The target is a putative transcriptional regulator from Oscillatoria acuminata.

Target sequence: MSSVSAAVAPMIVWRLKIMMAIKDINSRELAEITGLAYGTITKLRTQDPSRIDVGTLNLLCMALDCTPGDLLEFVPDEN

Starting minibinder sequence: MKLSKKAKKLKKKFIKKGVDENDVDAVISEFADYGIEEARYAAKQMFPDQYEKNEDLVEEFLEALAEQ

Computed backbone of the complex, before any changes:
Amino acid sequence: MSSVSAAVAPMIVWRLKIMMAIKDINSRELAEITGLAYGTITKLRTQDPSRIDVGTLNLLCMALDCTPGDLLEFVPDEN
Amino acid sequence: MKLSKKAKKLKKKFIKKGVDENDVDAVISEFADYGIEEARYAAKQMFPDQYEKNEDLVEEFLEALAEQ
Repeated sequence: MSSVSAAVAPMIVWRLKIMMAIKDINSRELAEITGLAYGTITKLRTQDPSRIDVGTLNLLCMALDCTPGDLLEFVPDEN
Repeated sequence: MKLSKKAKKLKKKFIKKGVDENDVDAVISEFADYGIEEARYAAKQMFPDQYEKNEDLVEEFLEALAEQ
């Protein structure tokens, strides 16, 4: 018998895919608007980045008409 | 997106040819979210050498995704 707390370390949730869906902007369109490479956009949409340039974040926010807090959400542990 | 046996086999074939698995997964994700035309565009961007050399194989892969 073992009691395991469901404690999960706080994490930053990357929300690019969600924001693109909310704004109805696909990968090709976002690459065109931001000037970022198509492959960069598709990988940012499908994979959590380990780092992100502030300049890239700025371009994404401008293209999606959102704030950094819309793209990066801190989800604290429930405990 | 879950892949059929046919789609899985074709994905492995691209990986054996040296295509980065993440690039193949990006094409699959573009299909799942945006359909075959955006997936075709993704394939052209992500593995252009394979598209040029083996267009029929790339189209077969896209068809396999569409058949699911």

All structures and binding outcomes here are computed rather than measured, and may be mistaken.

## Variant 1

How does the starting binder respond to Y34F+Y41E?

The calculation strongly disfavors the pair. In the starting binder, Tyr34 rests against target Asn26 and Arg45, and Tyr41 against target Arg28 and Tyr38. The variant cannot be placed reliably on the target. Phe34 gives up only a hydroxyl, whereas Glu41 trades a ring for a charge, making it the likelier cause.

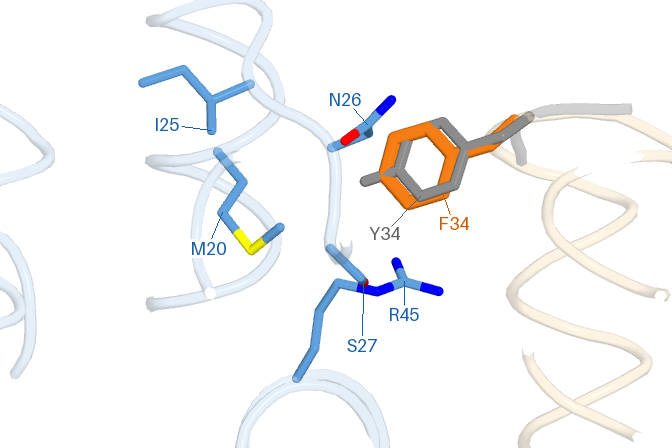
Y34F near target Met20, Asn26 and Arg45, with the old side chain gray, the new one orange and target residues blue. Only one of the repeated predictions is pictured each time, with dashes for its possible hydrogen bonds; the text counts only contacts that most of the models share.

## Variant 2

What happens when E30T+D33M replaces two acids in the binder's second helix?

This variant is heavily disfavored. Binder Glu30 normally hydrogen-bonds to target Ser27 and Tyr38, lies against Thr42 and forms a salt bridge with Arg45, while binder Asp33 pairs with target Lys17 and Arg45. Neutral threonine and methionine cannot supply those salt bridges, which may explain why no dependable complex emerges.

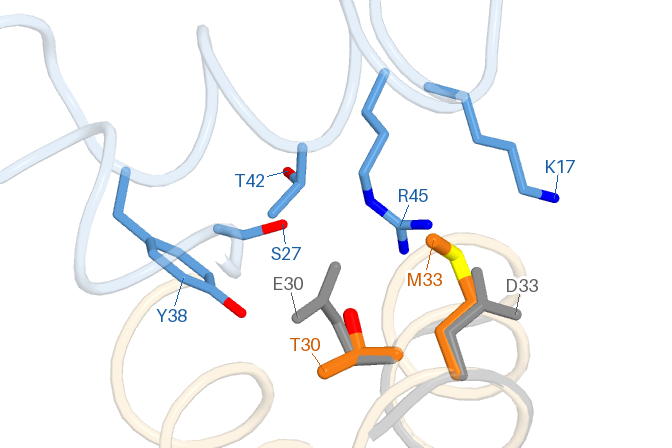
E30T+D33M laid onto the earlier pose, beside target Lys17, Ser27 and Arg45.

## Variant 3

How does S29D+M46L compare with the starting design?

It is favored by the calculation and becomes the incumbent, the design on which further mutations are made. Where binder Ser29 hydrogen-bonds to target Arg45, Asp29 forms salt bridges with target Lys17 and Arg45 and contacts Thr46. Binder Leu46 keeps methionine's packing against target Tyr38 but not Gly39, and binder Asp23 loses its salt bridge to target Lys43. An extra acid facing two basic residues plausibly outweighs those losses, though neither mutation is tested alone.

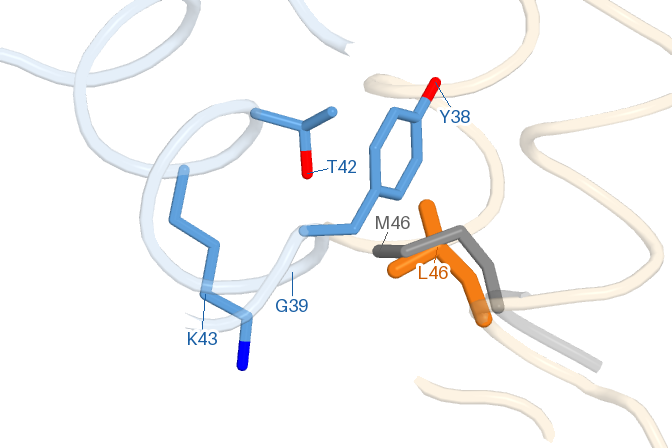
M46L beside target Tyr38, Gly39, Thr42 and Lys43.

## Variant 4

What does E30N+E38L+L46Q do to the incumbent?

The result is strongly disfavored, with no trustworthy binding arrangement. The binder loses two charges that serve in salt bridges, Glu30 to target Arg45 and Glu38 to target Arg28. Binder Leu46, which lies against target Tyr38, also turns polar. The missing charge pairs are a reasonable explanation, but the effects cannot be separated.

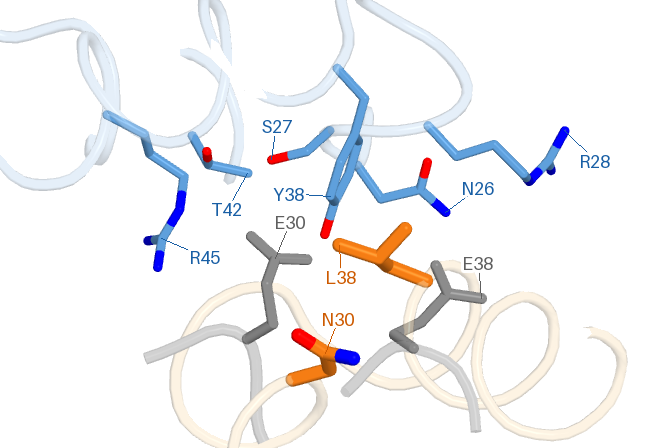
E30N+E38L near target Ser27, Arg28, Tyr38 and Arg45.

## Variant 5

Where does D20R+E30L+Q45D stand?

The calculation disfavors it by a wide margin. Binder Asp20 sits in a loop without lasting target contact, while binder Gln45 leans on target Tyr38. Leucine cannot reproduce the hydrogen bonds or salt bridge of binder Glu30, and aspartate may be a poor neighbor for the target's ring. The variant's position on the target is uncertain.

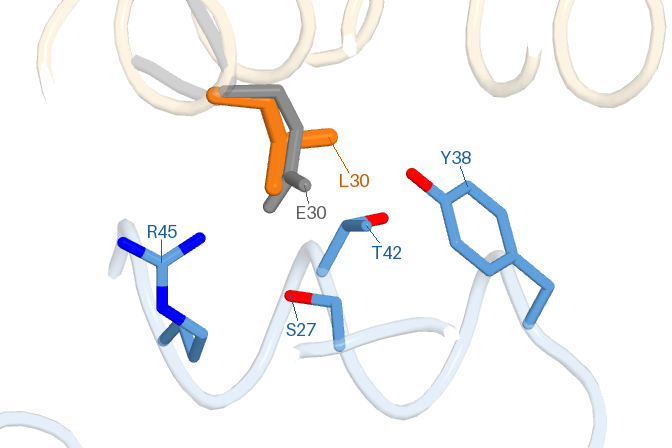
E30L superimposed on the earlier pose, with target Ser27, Tyr38, Thr42 and Arg45.

## Variant 6

Is A26V+E30Q+E38Y a gain or a loss?

It is sharply disfavored, and no clear docking is found. Binder Ala26 only grazes target Thr42 and Thr46, and valine adds bulk there. Gln30 keeps glutamate's shape without the charge that pairs with target Arg45, and tyrosine at binder position 38 cannot form the salt bridge to target Arg28. Charge may therefore matter at these positions.

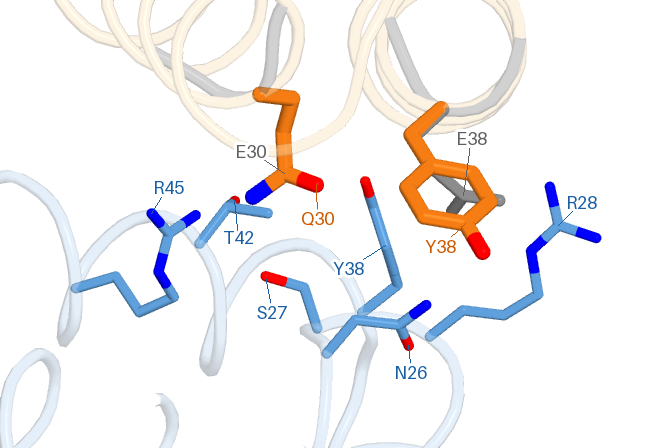
E30Q+E38Y laid onto the earlier pose, near target Ser27, Arg28 and Arg45.

## Variant 7

What follows from removing two hydroxyls with Y34F+Y41F?

The calculation favors this pair, and both mutations are carried forward. Binder Phe34 retains the contacts with target Asn26 and Arg45 and adds Met20, a suitable partner for a nonpolar ring. Binder Phe41 still lies against target Arg28 and Tyr38, although binder Asp33 loses its salt bridge to target Lys17. Since Y34F also appears in variant 1, suspicion there falls further on Y41E, albeit in a different background.

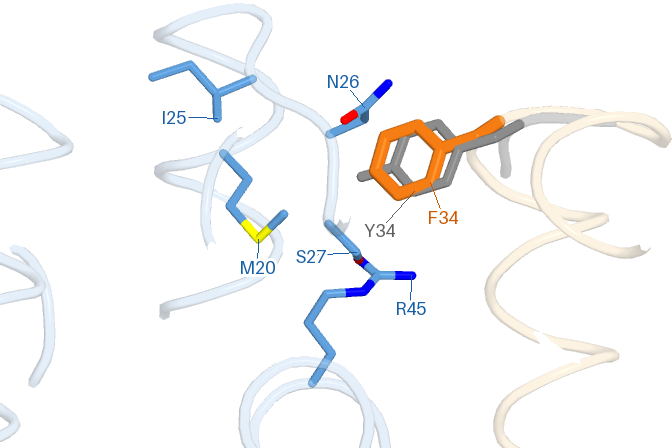
Y34F among target Met20, Ile25, Asn26 and Arg45.

## Variant 8

How does D29E+E30I fare?

It is strongly disfavored by the calculation. In the incumbent, Asp29 pairs with target Lys17, and Glu30 engages target Ser27, Thr42 and Arg45. The variant docks differently: its Glu29 finds no stable partner, and its Ile30 meets target Ile18, Ala21 and Ile22. These hydrophobic contacts apparently do not compensate for the lost polar network.

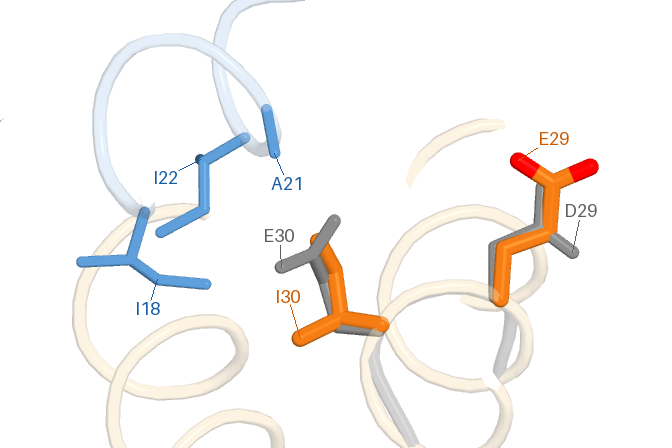
D29E+E30I near target Ile18, Ala21 and Ile22, with the old binder laid onto the new pose.

## Variant 9

What is the effect of D25N+L46M, which restores the original methionine?

The combination is heavily disfavored. Binder Asp25 brushes target Thr46, whereas Asn25 makes no persistent contact. Binder Leu46 by now only skims target Gly39 and Thr42, and Met46 regains packing against target Tyr38. These modest contact changes do not explain so large a drop.

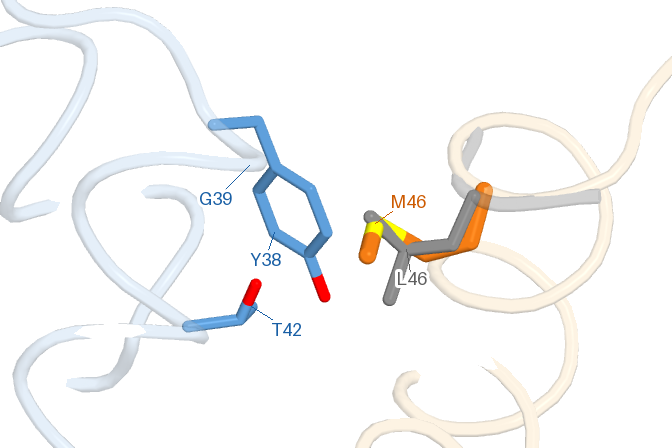
L46M beside target Tyr38, Gly39 and Thr42.

## Variant 10

How does the calculation treat D29Q+D33S+E38R?

It strongly disfavors the trio and settles on no reliable complex. Binder Asp29, Asp33 and Glu38 form salt bridges with target Lys17, Arg45 and Arg28, respectively. All three acids disappear, and the new arginine would face target Arg28, probably turning attraction into repulsion.

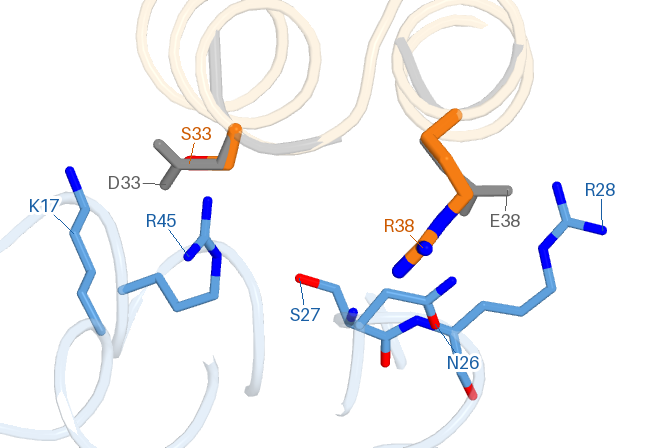
D33S+E38R overlaid on the earlier pose, with target Lys17, Arg28 and Arg45.

## Variant 11

What comes of D29E+F34N?

This pair is disfavored by a large margin, and its placement is unresolved. Glutamate preserves the charge with which binder Asp29 engages target Lys17, but lengthens its reach. Asparagine replaces the binder's Phe34 ring, which covers target Met20, Asn26 and Arg45, with a small polar group. Either altered geometry or lost packing could be responsible.

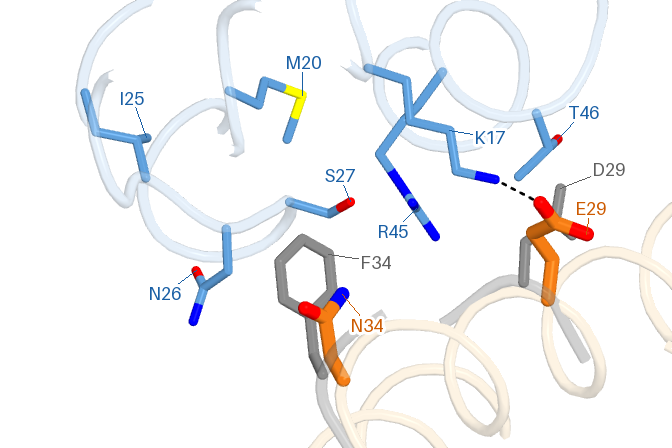
D29E+F34N near target Lys17, Met20, Asn26 and Arg45.

## Variant 12

How do the branched side chains of N22T+A42V perform?

They are strongly disfavored together. Binder Asn22 has only a glancing contact with target Gln47, while binder Ala42 sits against target Tyr38. Valine may crowd that ring where alanine's methyl fits, but the variant yields no dependable structure in which to check this.

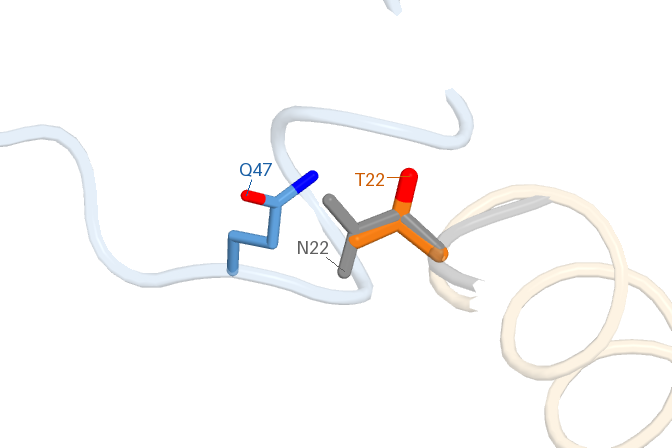
N22T laid onto the earlier pose, beside target Gln47.

## Variant 13

Which way does D29T+F34T+E38L move the prediction?

The calculation heavily disfavors it. The binder gives up Asp29 and Glu38, the partners of target Lys17 and Arg28, along with the Phe34 ring beside target Met20. With charge pairing and packing removed together, too little may remain to hold an orientation, and none is predicted with confidence.

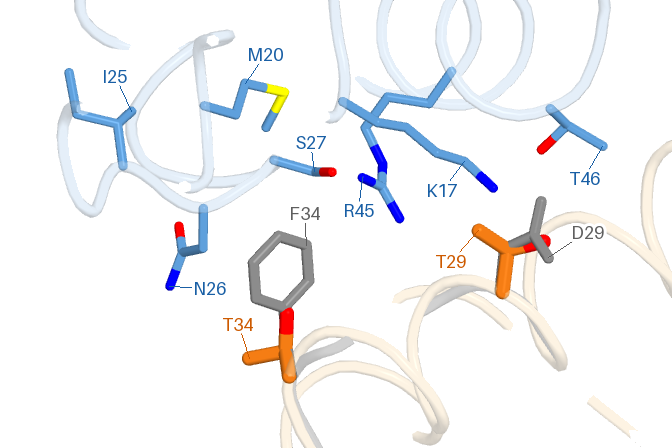
D29T+F34T superimposed on the earlier pose, near target Lys17, Met20 and Arg45.

## Variant 14

What if D29Y+F34E puts a ring in place of an acid, and an acid in place of a ring?

The exchange is strongly disfavored. Binder Tyr29 lies against target Thr46 and Gln47 instead of pairing with Lys17. Binder Glu34 loses the ring's packing and only grazes target Arg45. Elsewhere, binder Asn22 gains a backbone hydrogen bond with target Gln47, binder Asp23 a salt bridge with target Lys43, and binder Glu30 a hydrogen bond with target Thr42. These additions seem to be worth less than what is lost.

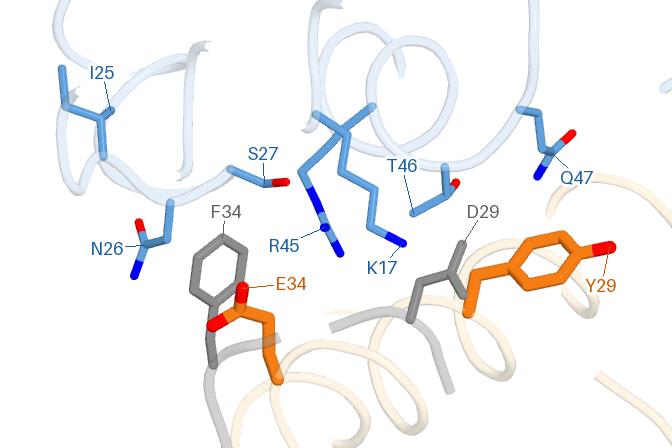
D29Y+F34E with target Lys17, Arg45, Thr46 and Gln47.

## Variant 15

What difference does F14L+A39G+L62F make?

Favored by the calculation, it becomes the new incumbent. The mutations lie in the binder's first, third and fifth helices, and none of these positions holds a steady contact with the target before or after. Contacts therefore do not explain the gain. A change in the binder's internal packing is possible, but no single mutation can be credited.

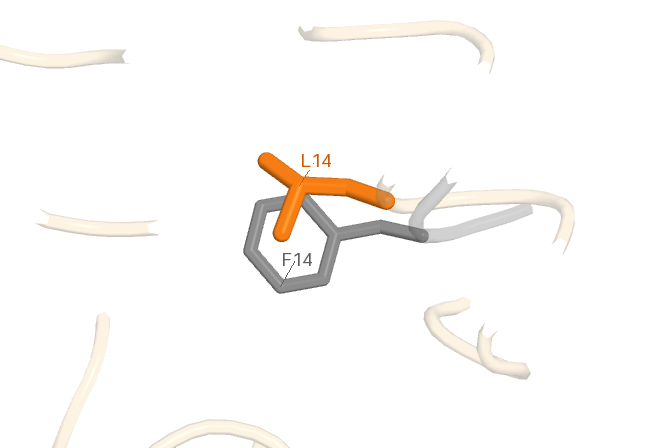
F14L, with no target residue close enough to be drawn.

## Variant 16

How does E30H+F41D+L46Y compare with this incumbent?

It is sharply disfavored and has no well-defined binding mode. Histidine cannot replace the salt bridge from binder Glu30 to target Arg45, and aspartate lacks the broad face that binder Phe41 offers target Arg28 and Tyr38. Tyrosine also adds bulk where binder Leu46 skims target Gly39 and Thr42. Any of these could contribute.

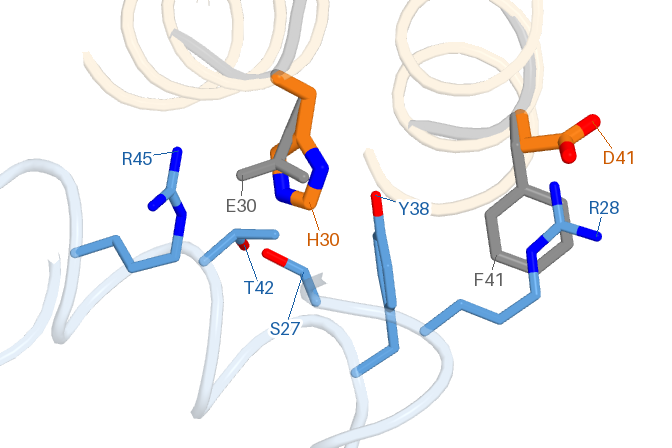
E30H+F41D laid onto the earlier pose, with target Arg28, Tyr38 and Arg45.

## Variant 17

What is the verdict on E30M+A42I?

The calculation strongly disfavors it and cannot position it reliably. Methionine might imitate binder Glu30's packing against target Thr42, but not its polar bonds to target Ser27 and Arg45. Isoleucine, like valine earlier, may be too large for the space binder Ala42 occupies beside target Tyr38.

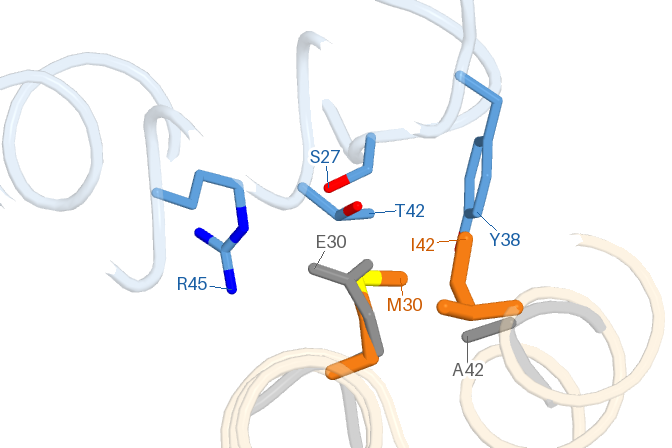
E30M+A42I overlaid on the earlier pose, near target Ser27, Tyr38, Thr42 and Arg45.

## Variant 18

How does the binder respond to D25E+F41E?

These mutations are heavily disfavored. Binder Glu25 brushes target Thr46 just as aspartate does. Binder Glu41 still contacts target Arg28, without forming a salt bridge, and loses target Tyr38. Binder Phe34 also loses its packing against target Met20. As variant 1 suggests, a nearby arginine does not necessarily make an acid a good substitute for a ring.

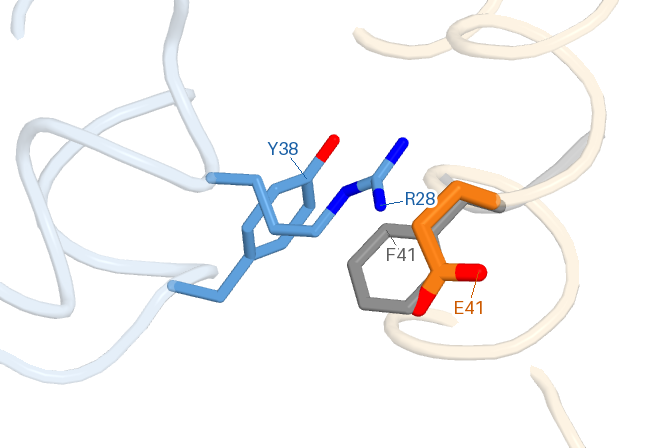
F41E beside target Arg28 and Tyr38.

## Variant 19

What results from N22D+F41L?

The variant is strongly disfavored by the calculation. Binder Asp22 makes fuller contact with target Gln47 than asparagine does, and binder Leu41 keeps both target Arg28 and Tyr38, but binder Phe34 again loses target Met20. A flat aromatic ring may suit arginine and tyrosine better than leucine does, though N22D could share the responsibility.

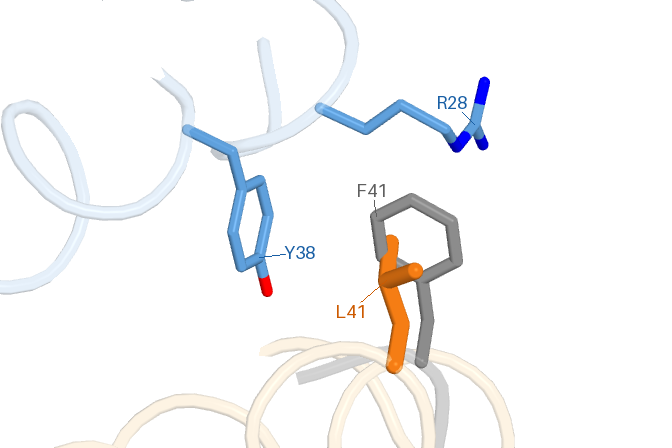
F41L next to target Arg28 and Tyr38.

## What the target wants

The best design is variant 15, which the calculation strongly favors over the start and models with a confident interface. It carries F14L+S29D+Y34F+A39G+Y41F+M46L+L62F.

Final sequence: MKLSKKAKKLKKKLIKKGVDENDVDAVIDEFADFGIEEGRFAAKQLFPDQYEKNEDLVEEFFEALAEQ

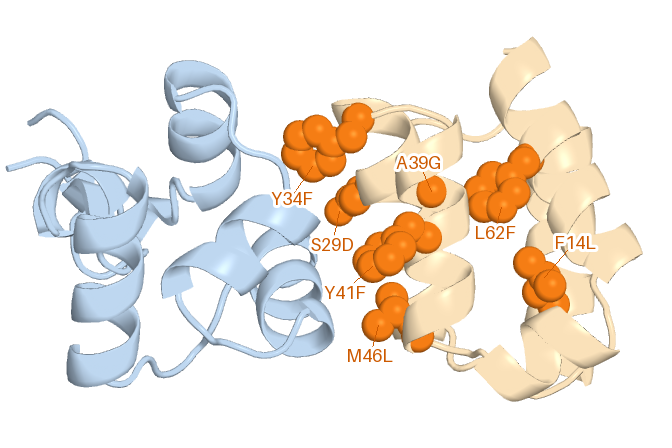
The whole final complex, with the target pale blue, the binder pale orange and side chains that differ from the start as orange spheres.

The predictions favor acids facing the target's basic residues. In the binder's second helix, Asp29 pairs with target Lys17 and hydrogen-bonds to target Thr46, while Glu30 and Asp33 pair with target Arg45. Binder Glu30 also engages target Ser27 and Thr42. In the third helix, binder Glu38 pairs with target Arg28.

They also favor aromatic rings alongside these charges: binder Phe34 against target Met20, Asn26 and Arg45, and binder Phe41 against target Arg28 and Tyr38. The binder's small Ala42 and its Gln45 complete the packing around that tyrosine.

The predictions argue against removing the interface acids, lengthening binder Asp29, making position 34 small or acidic, replacing the ring at 41, or enlarging Ala42. Because every variant combines mutations, these preferences are inferred from recurring patterns, and the contribution of any one mutation remains uncertain.